Researcher: The surface this binder covers combines a helical face with an exposed strand edge on the target, a DsrE family protein from Xanthomonadales.

The target sequence is: MIMRVSVMVLGAPAESSASRLALAVLEAAWAAGAELDTVFLYHKGTYAALNRARQNDEWRRWSQLASAAGLRCVVCRTAWLSQMGAAATEIVPPFRLGGLADWLGACERSDRVLRFGSLS

The starting design, a 91-residue minibinder, is: NNKEHEIIDLRGLSAPAREFIKKVGKELAEAERKQVESGKEPSPELVAQQISVYDKMIEALEQIMADPNASDELKNEKYNLKLELRALLAQ

The two are predicted to dock like this:
């Protein structure tokens, strides 16, 4: 049976291990033959989609998973507004704006979901 | 929820729980689409309220997904939370 996996990331790359751990898990799952569905950036996890994030290795790794594995890279619009404010409109591909409904869809399609980072 | 990381195996999720998640997801997708199409930008206060409801929904959904025998009463409470969110997104 082929396992399908999604992840939610709640911590900024510079401040927590959340995105690094999510990448490592997805890369290991892909190498083991799993299908990848969605990474959903929430709270400070939205910082992974900032234009300046292109200066680090993690952006390249997300881009590779998107292109090679078909990973959906979604940024929660409400969380983005909360973290960045109304004037911040620049989101770096492969990330795109979405909503909590995208996470529910990911849960519907996946066999396993992981959350990296605390809601509180 | 004080856990920093969470892993949920969805292969045991009951058909009623899956249908509930699908229904909530469709209704939420419509509400979110309408908010974007409205062109109105929510105030920082409204955004904070929306995040609070989203956090509660994520926690509740994790409970439902982790307990495939979750009662209909628990699902109804989460459905009411979804309605609250729809109202907030429409503002």
């Amino acid at each position: 049976m082929i396992m399908r996996v999604s992840v939610m990331v709640l911590g900024a790359p510079a401040e927590s291990s959340a995105s690094r751990l999510a990448l490592a898990v997805l890369e290991a799952a892909w190498a083991a033959g799993a299908e990848l569905d969605t990474v959903f950036l929430y709270h400070k996890g939205t910082y992974a989609a900032l234009n300046r994030a292109r200066q680090n290795d993690e952006w390249r790794r997300w881009s590779q998973l998107a292109s090679a594995a078909g990973l959906r890279c979604v940024v929660c619009r409400t969380a983005w507004l909360s973290q960045m404010g109304a004037a911040a409109t620049e989101i770096v591909p492969p990330f795109r704006l979405g909503g909590l409904a995208d996470w529910l869809g990911a849960c519907e399609r996946s066999d396993r979901v992981l959350r990296f980072g605390s809601l509180s | 929820n004080n856990k920093e990381h969470e892993i949920i195996d969805l292969r045991g999720l009951s058909a009623p729980a899956r249908e509930f998640i699908k229904k909530v997801g469709k209704e939420l997708a419509e509400a979110e689409r309408k908010q974007v199409e409205s062109g109105k930008e929510p105030s920082p206060e409204l955004v904070a309220q929306q995040i609070s409801v989203y956090d509660k929904m994520i926690e509740a959904l994790e409970q439902i997904m982790a307990d495939p025998n979750a009662s209909d009463e628990l699902k109804n409470e989460k459905y009411n939370l979804k309605l609250e969110l729809r109202a907030l997104l429409a503002q």

Modeller: Every structure and binding effect discussed here is a computational prediction, not a measurement. Substitutions are all in the binder, and each design is compared with the baseline, the best design so far.

Researcher: In the binder's second helix, Tyr54 rests on target Tyr42, Cys76, Thr78 and Leu100, and Glu59 on target Leu119. Is Y54F+E59D harmful or helpful to the complex?

Modeller: Very harmful, by prediction. The design removes a hydroxyl and shortens an acidic side chain, but it yields no reliable bound arrangement, so contacts cannot tell us why it suffers.

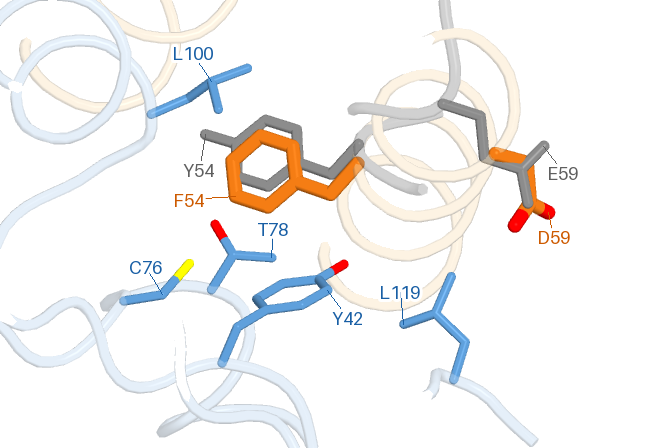
Y54F+E59D beside target Tyr42, Cys76, Thr78, Leu100 and Leu119, with old side chains gray, new ones orange and target residues blue. In every panel, a dashed line is a polar contact in that particular model; the discussion ignores those that don't recur across predictions.

Researcher: Glu6, in the binder's strand, grazes target Arg115, while Leu28, in its first helix, lies against target Leu100 and Ala101. What happens to binding with E6Y+L28F?

Modeller: Predicted binding gets much weaker. Tyr6 gains packing and a backbone hydrogen bond with Arg115, but Phe28 loses Ala101. The ring may fit poorly there, though either substitution could be responsible.

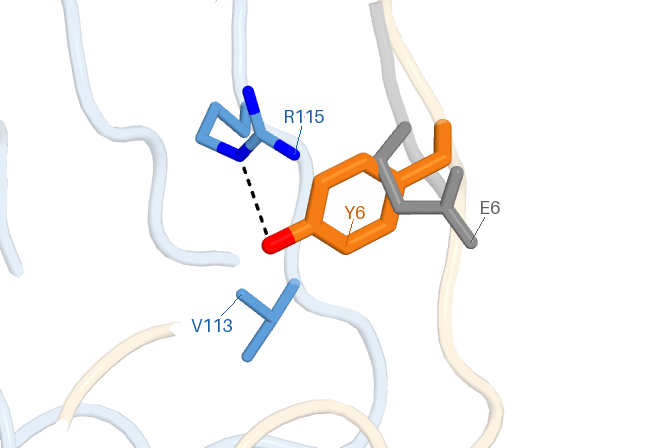
E6Y with target Val113 and Arg115.

Researcher: Besides Glu6 grazing Arg115, the binder's loop residue Arg11 brushes target Asp111. How should E6V+R11T rank against the baseline?

Modeller: Above it in predicted binding, so both substitutions carry forward. Val6 packs against Arg115 and hydrogen-bonds to it, backbone to backbone. Thr11 meets target Met1, Met3 and Asp111, and binder Ile8 gains target Val113. Valine suits strands, and the pair plausibly seats this segment more closely along the target's edge.

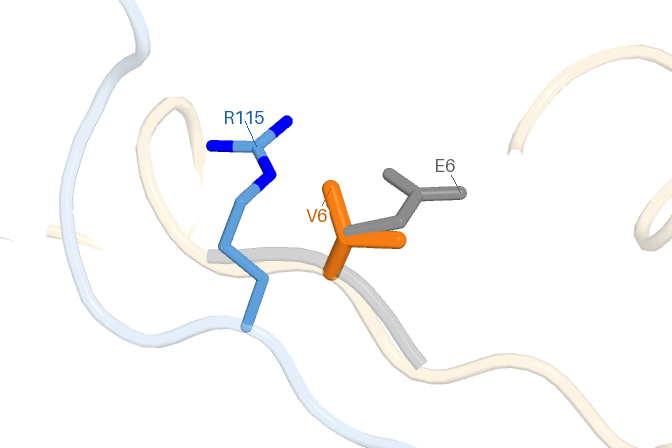
E6V with target Arg115.

Researcher: Binder Glu4, just before the strand, touches target Gly117 and shares a backbone hydrogen bond with it. Met65, in the second helix, contacts target Cys107. Does E4S+M65I help or harm?

Modeller: It is predicted to harm. Ser4 keeps only the backbone bond, Ile65 has no lasting target contact, and binder His5 loses its hydrogen bond to Gly117. Shorter, branched isoleucine may lack methionine's reach, although its effect is not isolated.

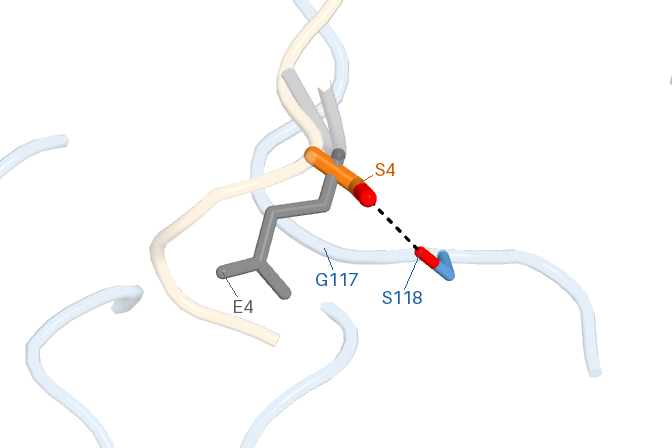
E4S with target Gly117 and Ser118.

Researcher: Binder Leu28 lies on target Leu100 and Ala101, and loop residue Glu41 now forms a salt bridge with target Arg77. What does L28F+E41R do to binding?

Modeller: It becomes far weaker in the prediction. Phe28 again loses Ala101, while Arg41 gives up the salt bridge and only skims target Leu81, Gly85 and Ala86. Two poor designs containing L28F make it suspect, but reversing the charge near Arg77 could also hurt.

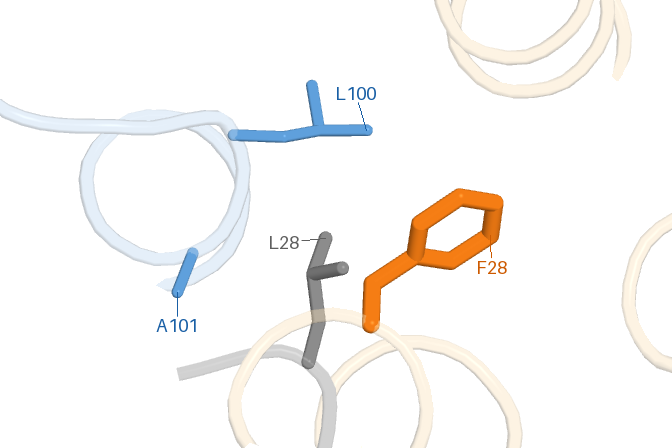
L28F with target Leu100 and Ala101.

Researcher: In the binder's first helix, Ile21 sits against target Leu104, and Ala29 hardly reaches target Ala101. Where does I21L+A29M rank?

Modeller: Far below the baseline in predicted binding. Met29 packs against Ala101, but Leu21 has no stable target contact, and binder His5 and Thr11 lose contacts too. Leucine's different branching may miss Leu104, or methionine's bulk may displace the helix.

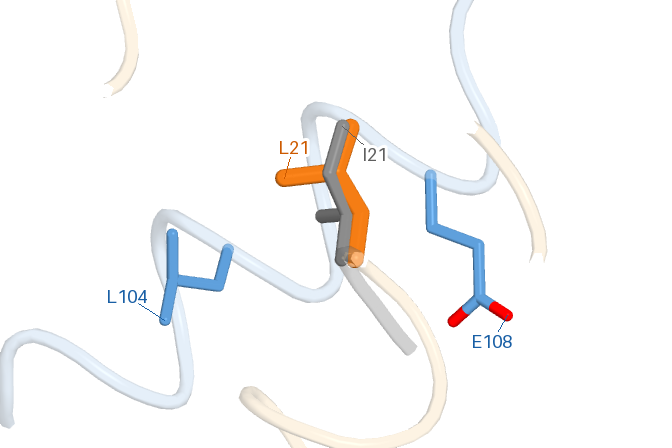
I21L with target Leu104 and Glu108.

Researcher: Binder His5, in the strand, contacts target Leu21 and Phe116 and hydrogen-bonds to the Gly117 backbone. Val47, in the second helix, covers target Leu81 and Ser82. Is H5F+V47S helpful or harmful?

Modeller: The prediction is strongly harmful. Phe5 retains only Phe116, and Ser47 only Ser82. Phenylalanine cannot supply histidine's side-chain hydrogen bond, and small, polar serine probably leaves Leu81 less covered. Their shares of the loss are unclear.

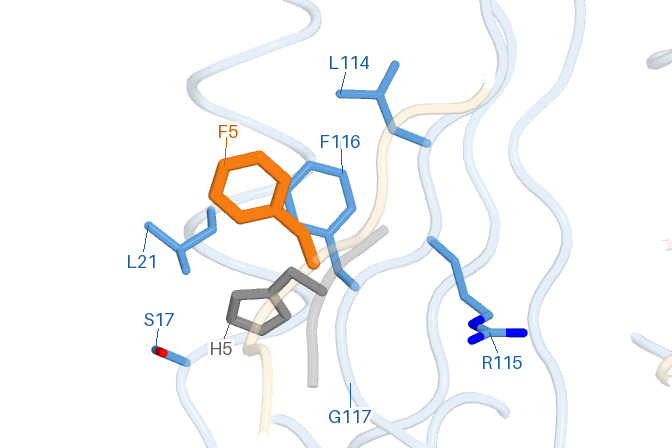
H5F with target Ser17, Leu21, Leu114, Arg115, Phe116 and Gly117.

Researcher: Binder Tyr54 rests on target Tyr42, Cys76, Thr78 and Leu100, whereas Lys82, in the third helix, makes no lasting target contact. What happens with Y54I+K82F?

Modeller: Predicted binding improves, and this becomes the baseline. Ile54 keeps those contacts except Cys76, and binder Ile51 gains a backbone hydrogen bond to Tyr42, although Gln35 loses its bond to target Arg77. A compact hydrophobic side chain may let the helix settle better. Phe82 stays off the target but could act through the binder's fold, so neither substitution gets sole credit.

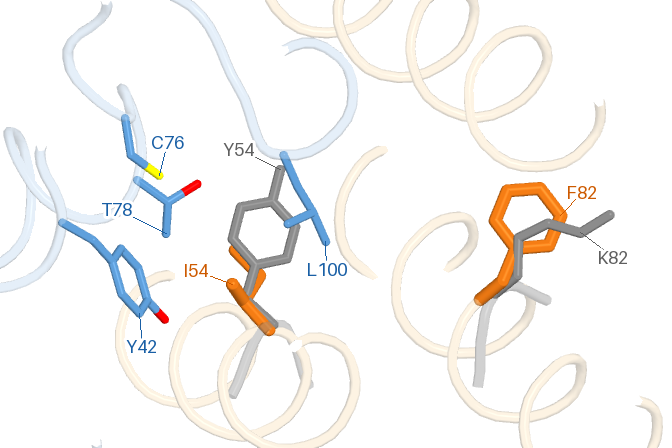
Y54I+K82F, with target Tyr42, Cys76, Thr78 and Leu100.

Researcher: In the binder's strand, Ile7 contacts target Arg112 and Leu114, while Ile8 packs against target Val113 and pairs with its backbone. How does I7V+I8Y rank?

Modeller: Level with the baseline in the prediction, so it is not kept. Both new residues preserve those contacts, and binder Met65 gains Val113. Backbone pairing needs no particular side chain, which may explain the tolerance.

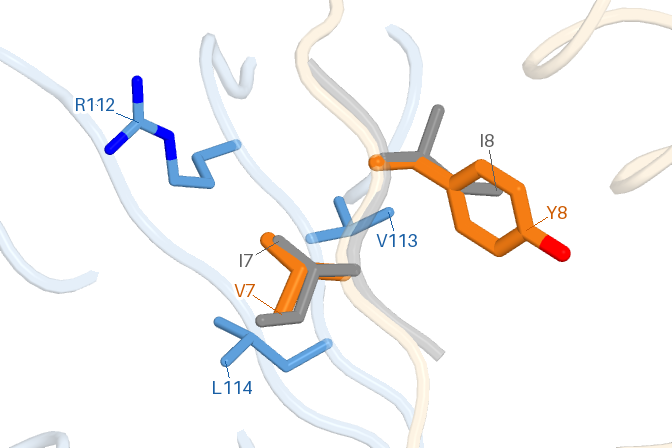
I7V+I8Y with target Arg112, Val113 and Leu114.

Researcher: Binder Glu4 bonds through its backbone to target Gly117, as Ile8 does to Val113, which it also packs against. Is E4D+I8Y harmful or helpful?

Modeller: Neither; it is predicted to be roughly neutral. Both backbone bonds survive, and Asp4 adds packing against Gly117. Around target Arg77, binder Gln35 regains its hydrogen bond while Val36 loses contact, perhaps an even trade.

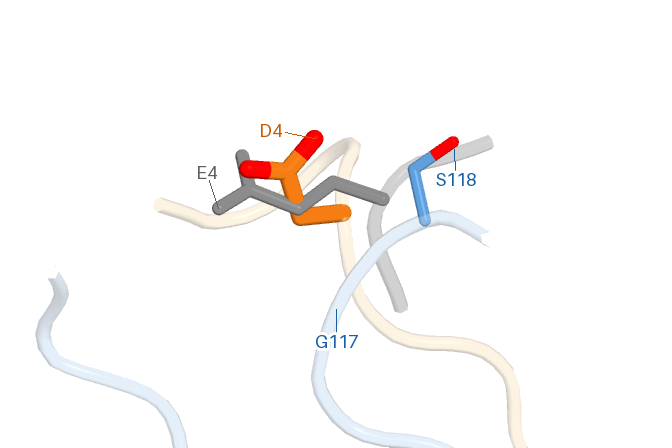
E4D with target Gly117 and Ser118.

Researcher: Binder Ile7 lies on target Arg112 and Leu114, and Val47 on target Leu81 and Ser82. What happens to binding if we go with I7V+V47I?

Modeller: Nothing really; predicted binding is roughly unchanged. Both positions keep their partners. Each remains branched and hydrophobic, which probably matters more here than one carbon more or less.

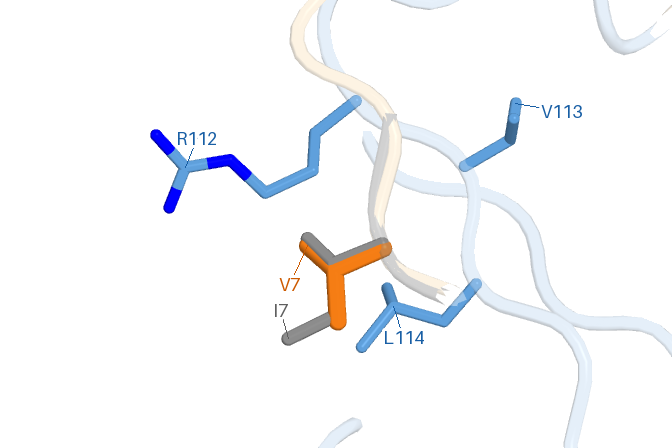
I7V with target Arg112, Val113 and Leu114.

Researcher: Binder Glu4 has its backbone bond to target Gly117, and Gly25, in the first helix, scarcely meets target Ala101 and Leu104. Where should E4D+G25R be placed?

Modeller: Alongside the baseline in predicted binding. Asp4 adds a hydrogen bond to target Ser118. Arg25 stretches over target Ala101, Leu104, Gly105 and Glu108, forming a salt bridge with the last. However, binder Arg18 loses its hydrogen bond to the Glu108 backbone, which may offset the gains.

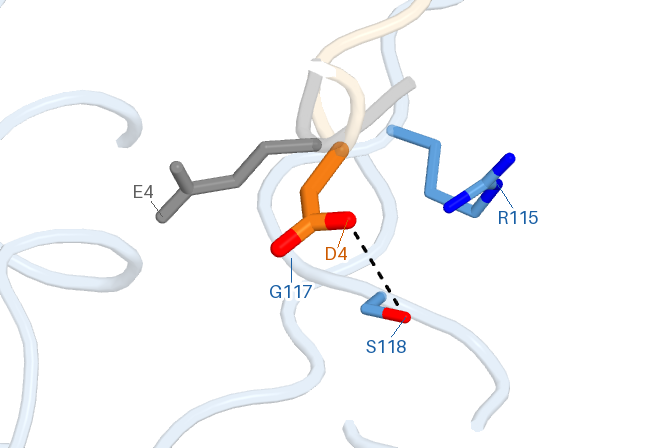
E4D with target Arg115, Gly117 and Ser118.

Researcher: Along the binder's strand, Ile7 contacts target Arg112 and Leu114, and Asp9 lightly touches target Asp111. Does I7W+D9K harm or help?

Modeller: It harms the predicted complex. Trp7 keeps only Leu114, and Lys9 puts a positive charge near Arg112. Binder His5 also loses its bond to target Gly117, and Leu10 its packing against Asp111. Bulk, repulsion or both may be disturbing the strand.

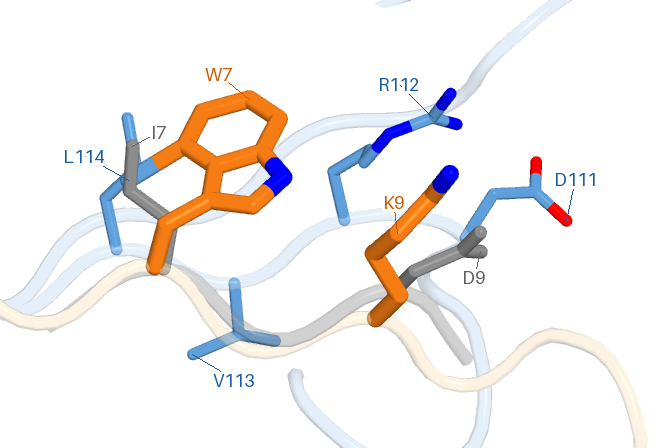
I7W+D9K with target Asp111, Arg112, Val113 and Leu114.

Researcher: Binder Glu4 and His5 both hydrogen-bond to the backbone of target Gly117, and His5 also touches target Leu21 and Phe116. What becomes of binding with E4D+H5Q?

Modeller: It is expected to stay about the same. Asp4 keeps its bond, while Gln5 retains only Phe116. Histidine's other contacts therefore seem dispensable here, which cautions against blaming their loss for the H5F+V47S result.

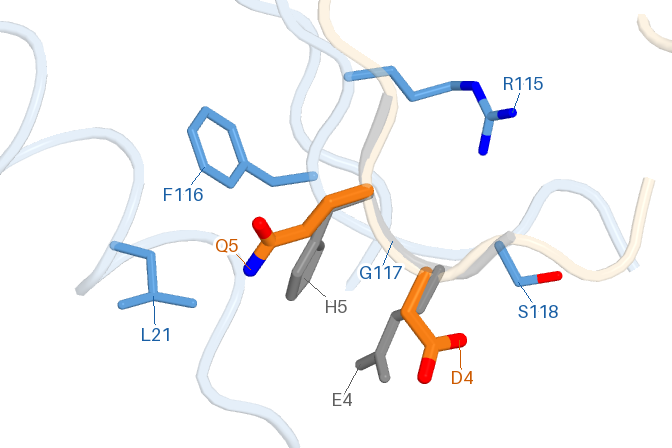
E4D+H5Q with target Leu21, Arg115, Phe116, Gly117 and Ser118.

Researcher: Binder Ile8 pairs with and packs against target Val113, while Gly25 just grazes target Ala101 and Leu104. How does I8Y+G25R compare with the baseline?

Modeller: They are predicted to be level. Tyr8 preserves the Val113 contacts. Arg25 again lies along the target helix and forms a salt bridge with Glu108, and again binder Arg18 loses its bond there. One arginine seems to replace the other's contribution.

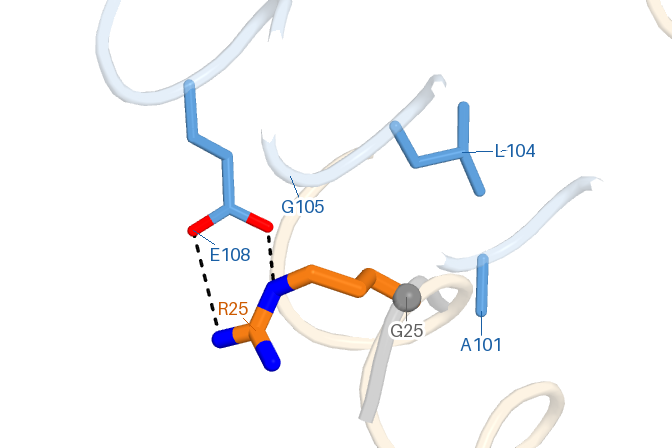
G25R with target Ala101, Leu104, Gly105 and Glu108.

Researcher: Binder Glu4 bonds to the target's Gly117 backbone, and Lys22, in the first helix, now only brushes target Glu108. Is E4T+K22H helpful or harmful?

Modeller: Neither, as modelled. Thr4 keeps the bond and packs against Gly117, while His22 touches and hydrogen-bonds to Glu108. Such polar contacts compete with water, which may be why they add little.

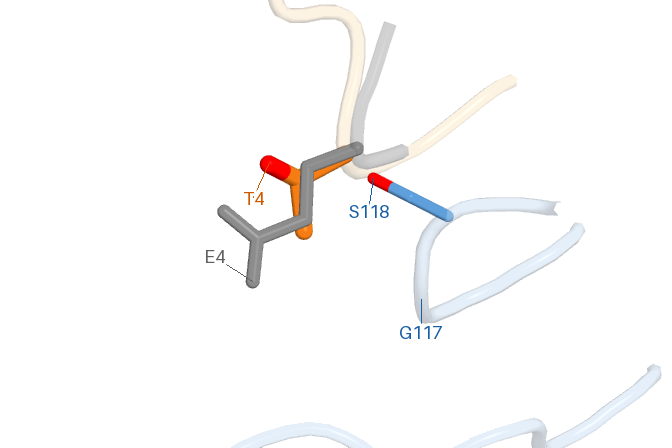
E4T with target Gly117 and Ser118.

Researcher: Binder Val6 packs against target Arg115 and pairs with its backbone, and Glu59 rests on target Leu119. What happens with V6K+E59F?

Modeller: Predicted binding hardly changes. Lys6 keeps both interactions despite its positive charge, suggesting that the pairing matters more than valine itself. Phe59 makes only slight contact with Leu119, so the ring apparently offers no useful extra packing.

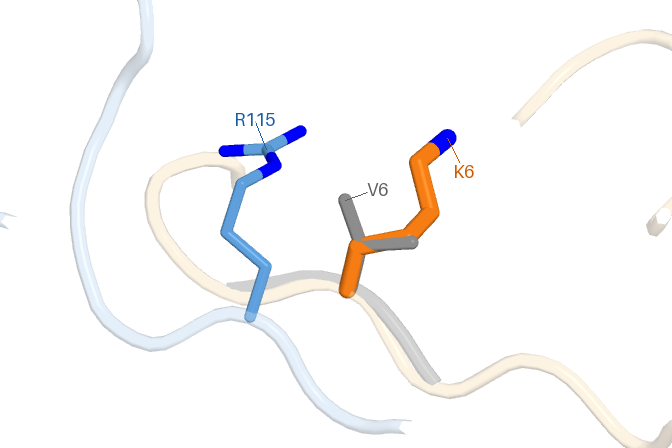
V6K with target Arg115.

Researcher: Which design is best overall?

Modeller: The one carrying E6V+R11T+Y54I+K82F. It is predicted to bind better than the start, with a confidently modelled interface.

Its sequence is: NNKEHVIIDLTGLSAPAREFIKKVGKELAEAERKQVESGKEPSPELVAQQISVIDKMIEALEQIMADPNASDELKNEKYNLFLELRALLAQ

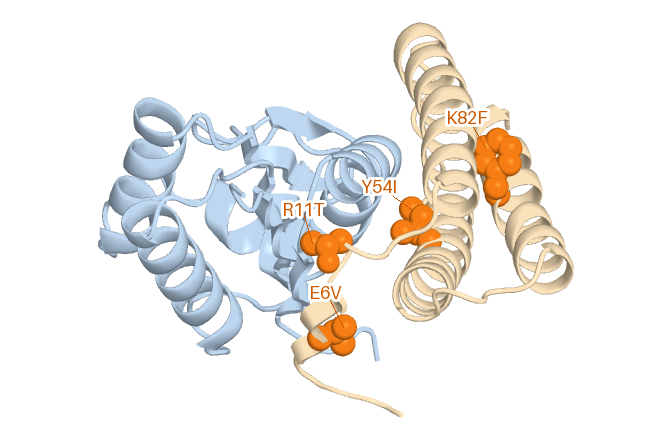
The final complex, with the target pale blue, the binder pale orange and side chains that differ from the start as orange spheres.

Researcher: What does this target want from a binder?

Modeller: The predictions favor a strand paired with the target's edge: binder positions 4, 6, 8 and 10 make backbone bonds to target Gly117, Arg115, Val113 and Asp111. Side chains at 4, 6 and 8 can vary, while isoleucine or valine suits 7.

They also favor aliphatic side chains on the helices: binder Ile21 and Val24 on target Leu104, Leu28 on Leu100 and Ala101, valine or isoleucine at 47 on Leu81, Ile51, Ile54 and Ile58 around Tyr42, and Met65 on Cys107. Among the polar contacts, binder Asp55 hydrogen-bonds to target Tyr42 and His43, and Glu62 forms a salt bridge with Arg115, though neither was varied.

The predictions argue against large rings at binder positions 7 and 28, positive charges at 9 and 41, and substitutions that give up the packing at 21, 47 or 65. Each warning comes from paired substitutions, so individual blame remains uncertain.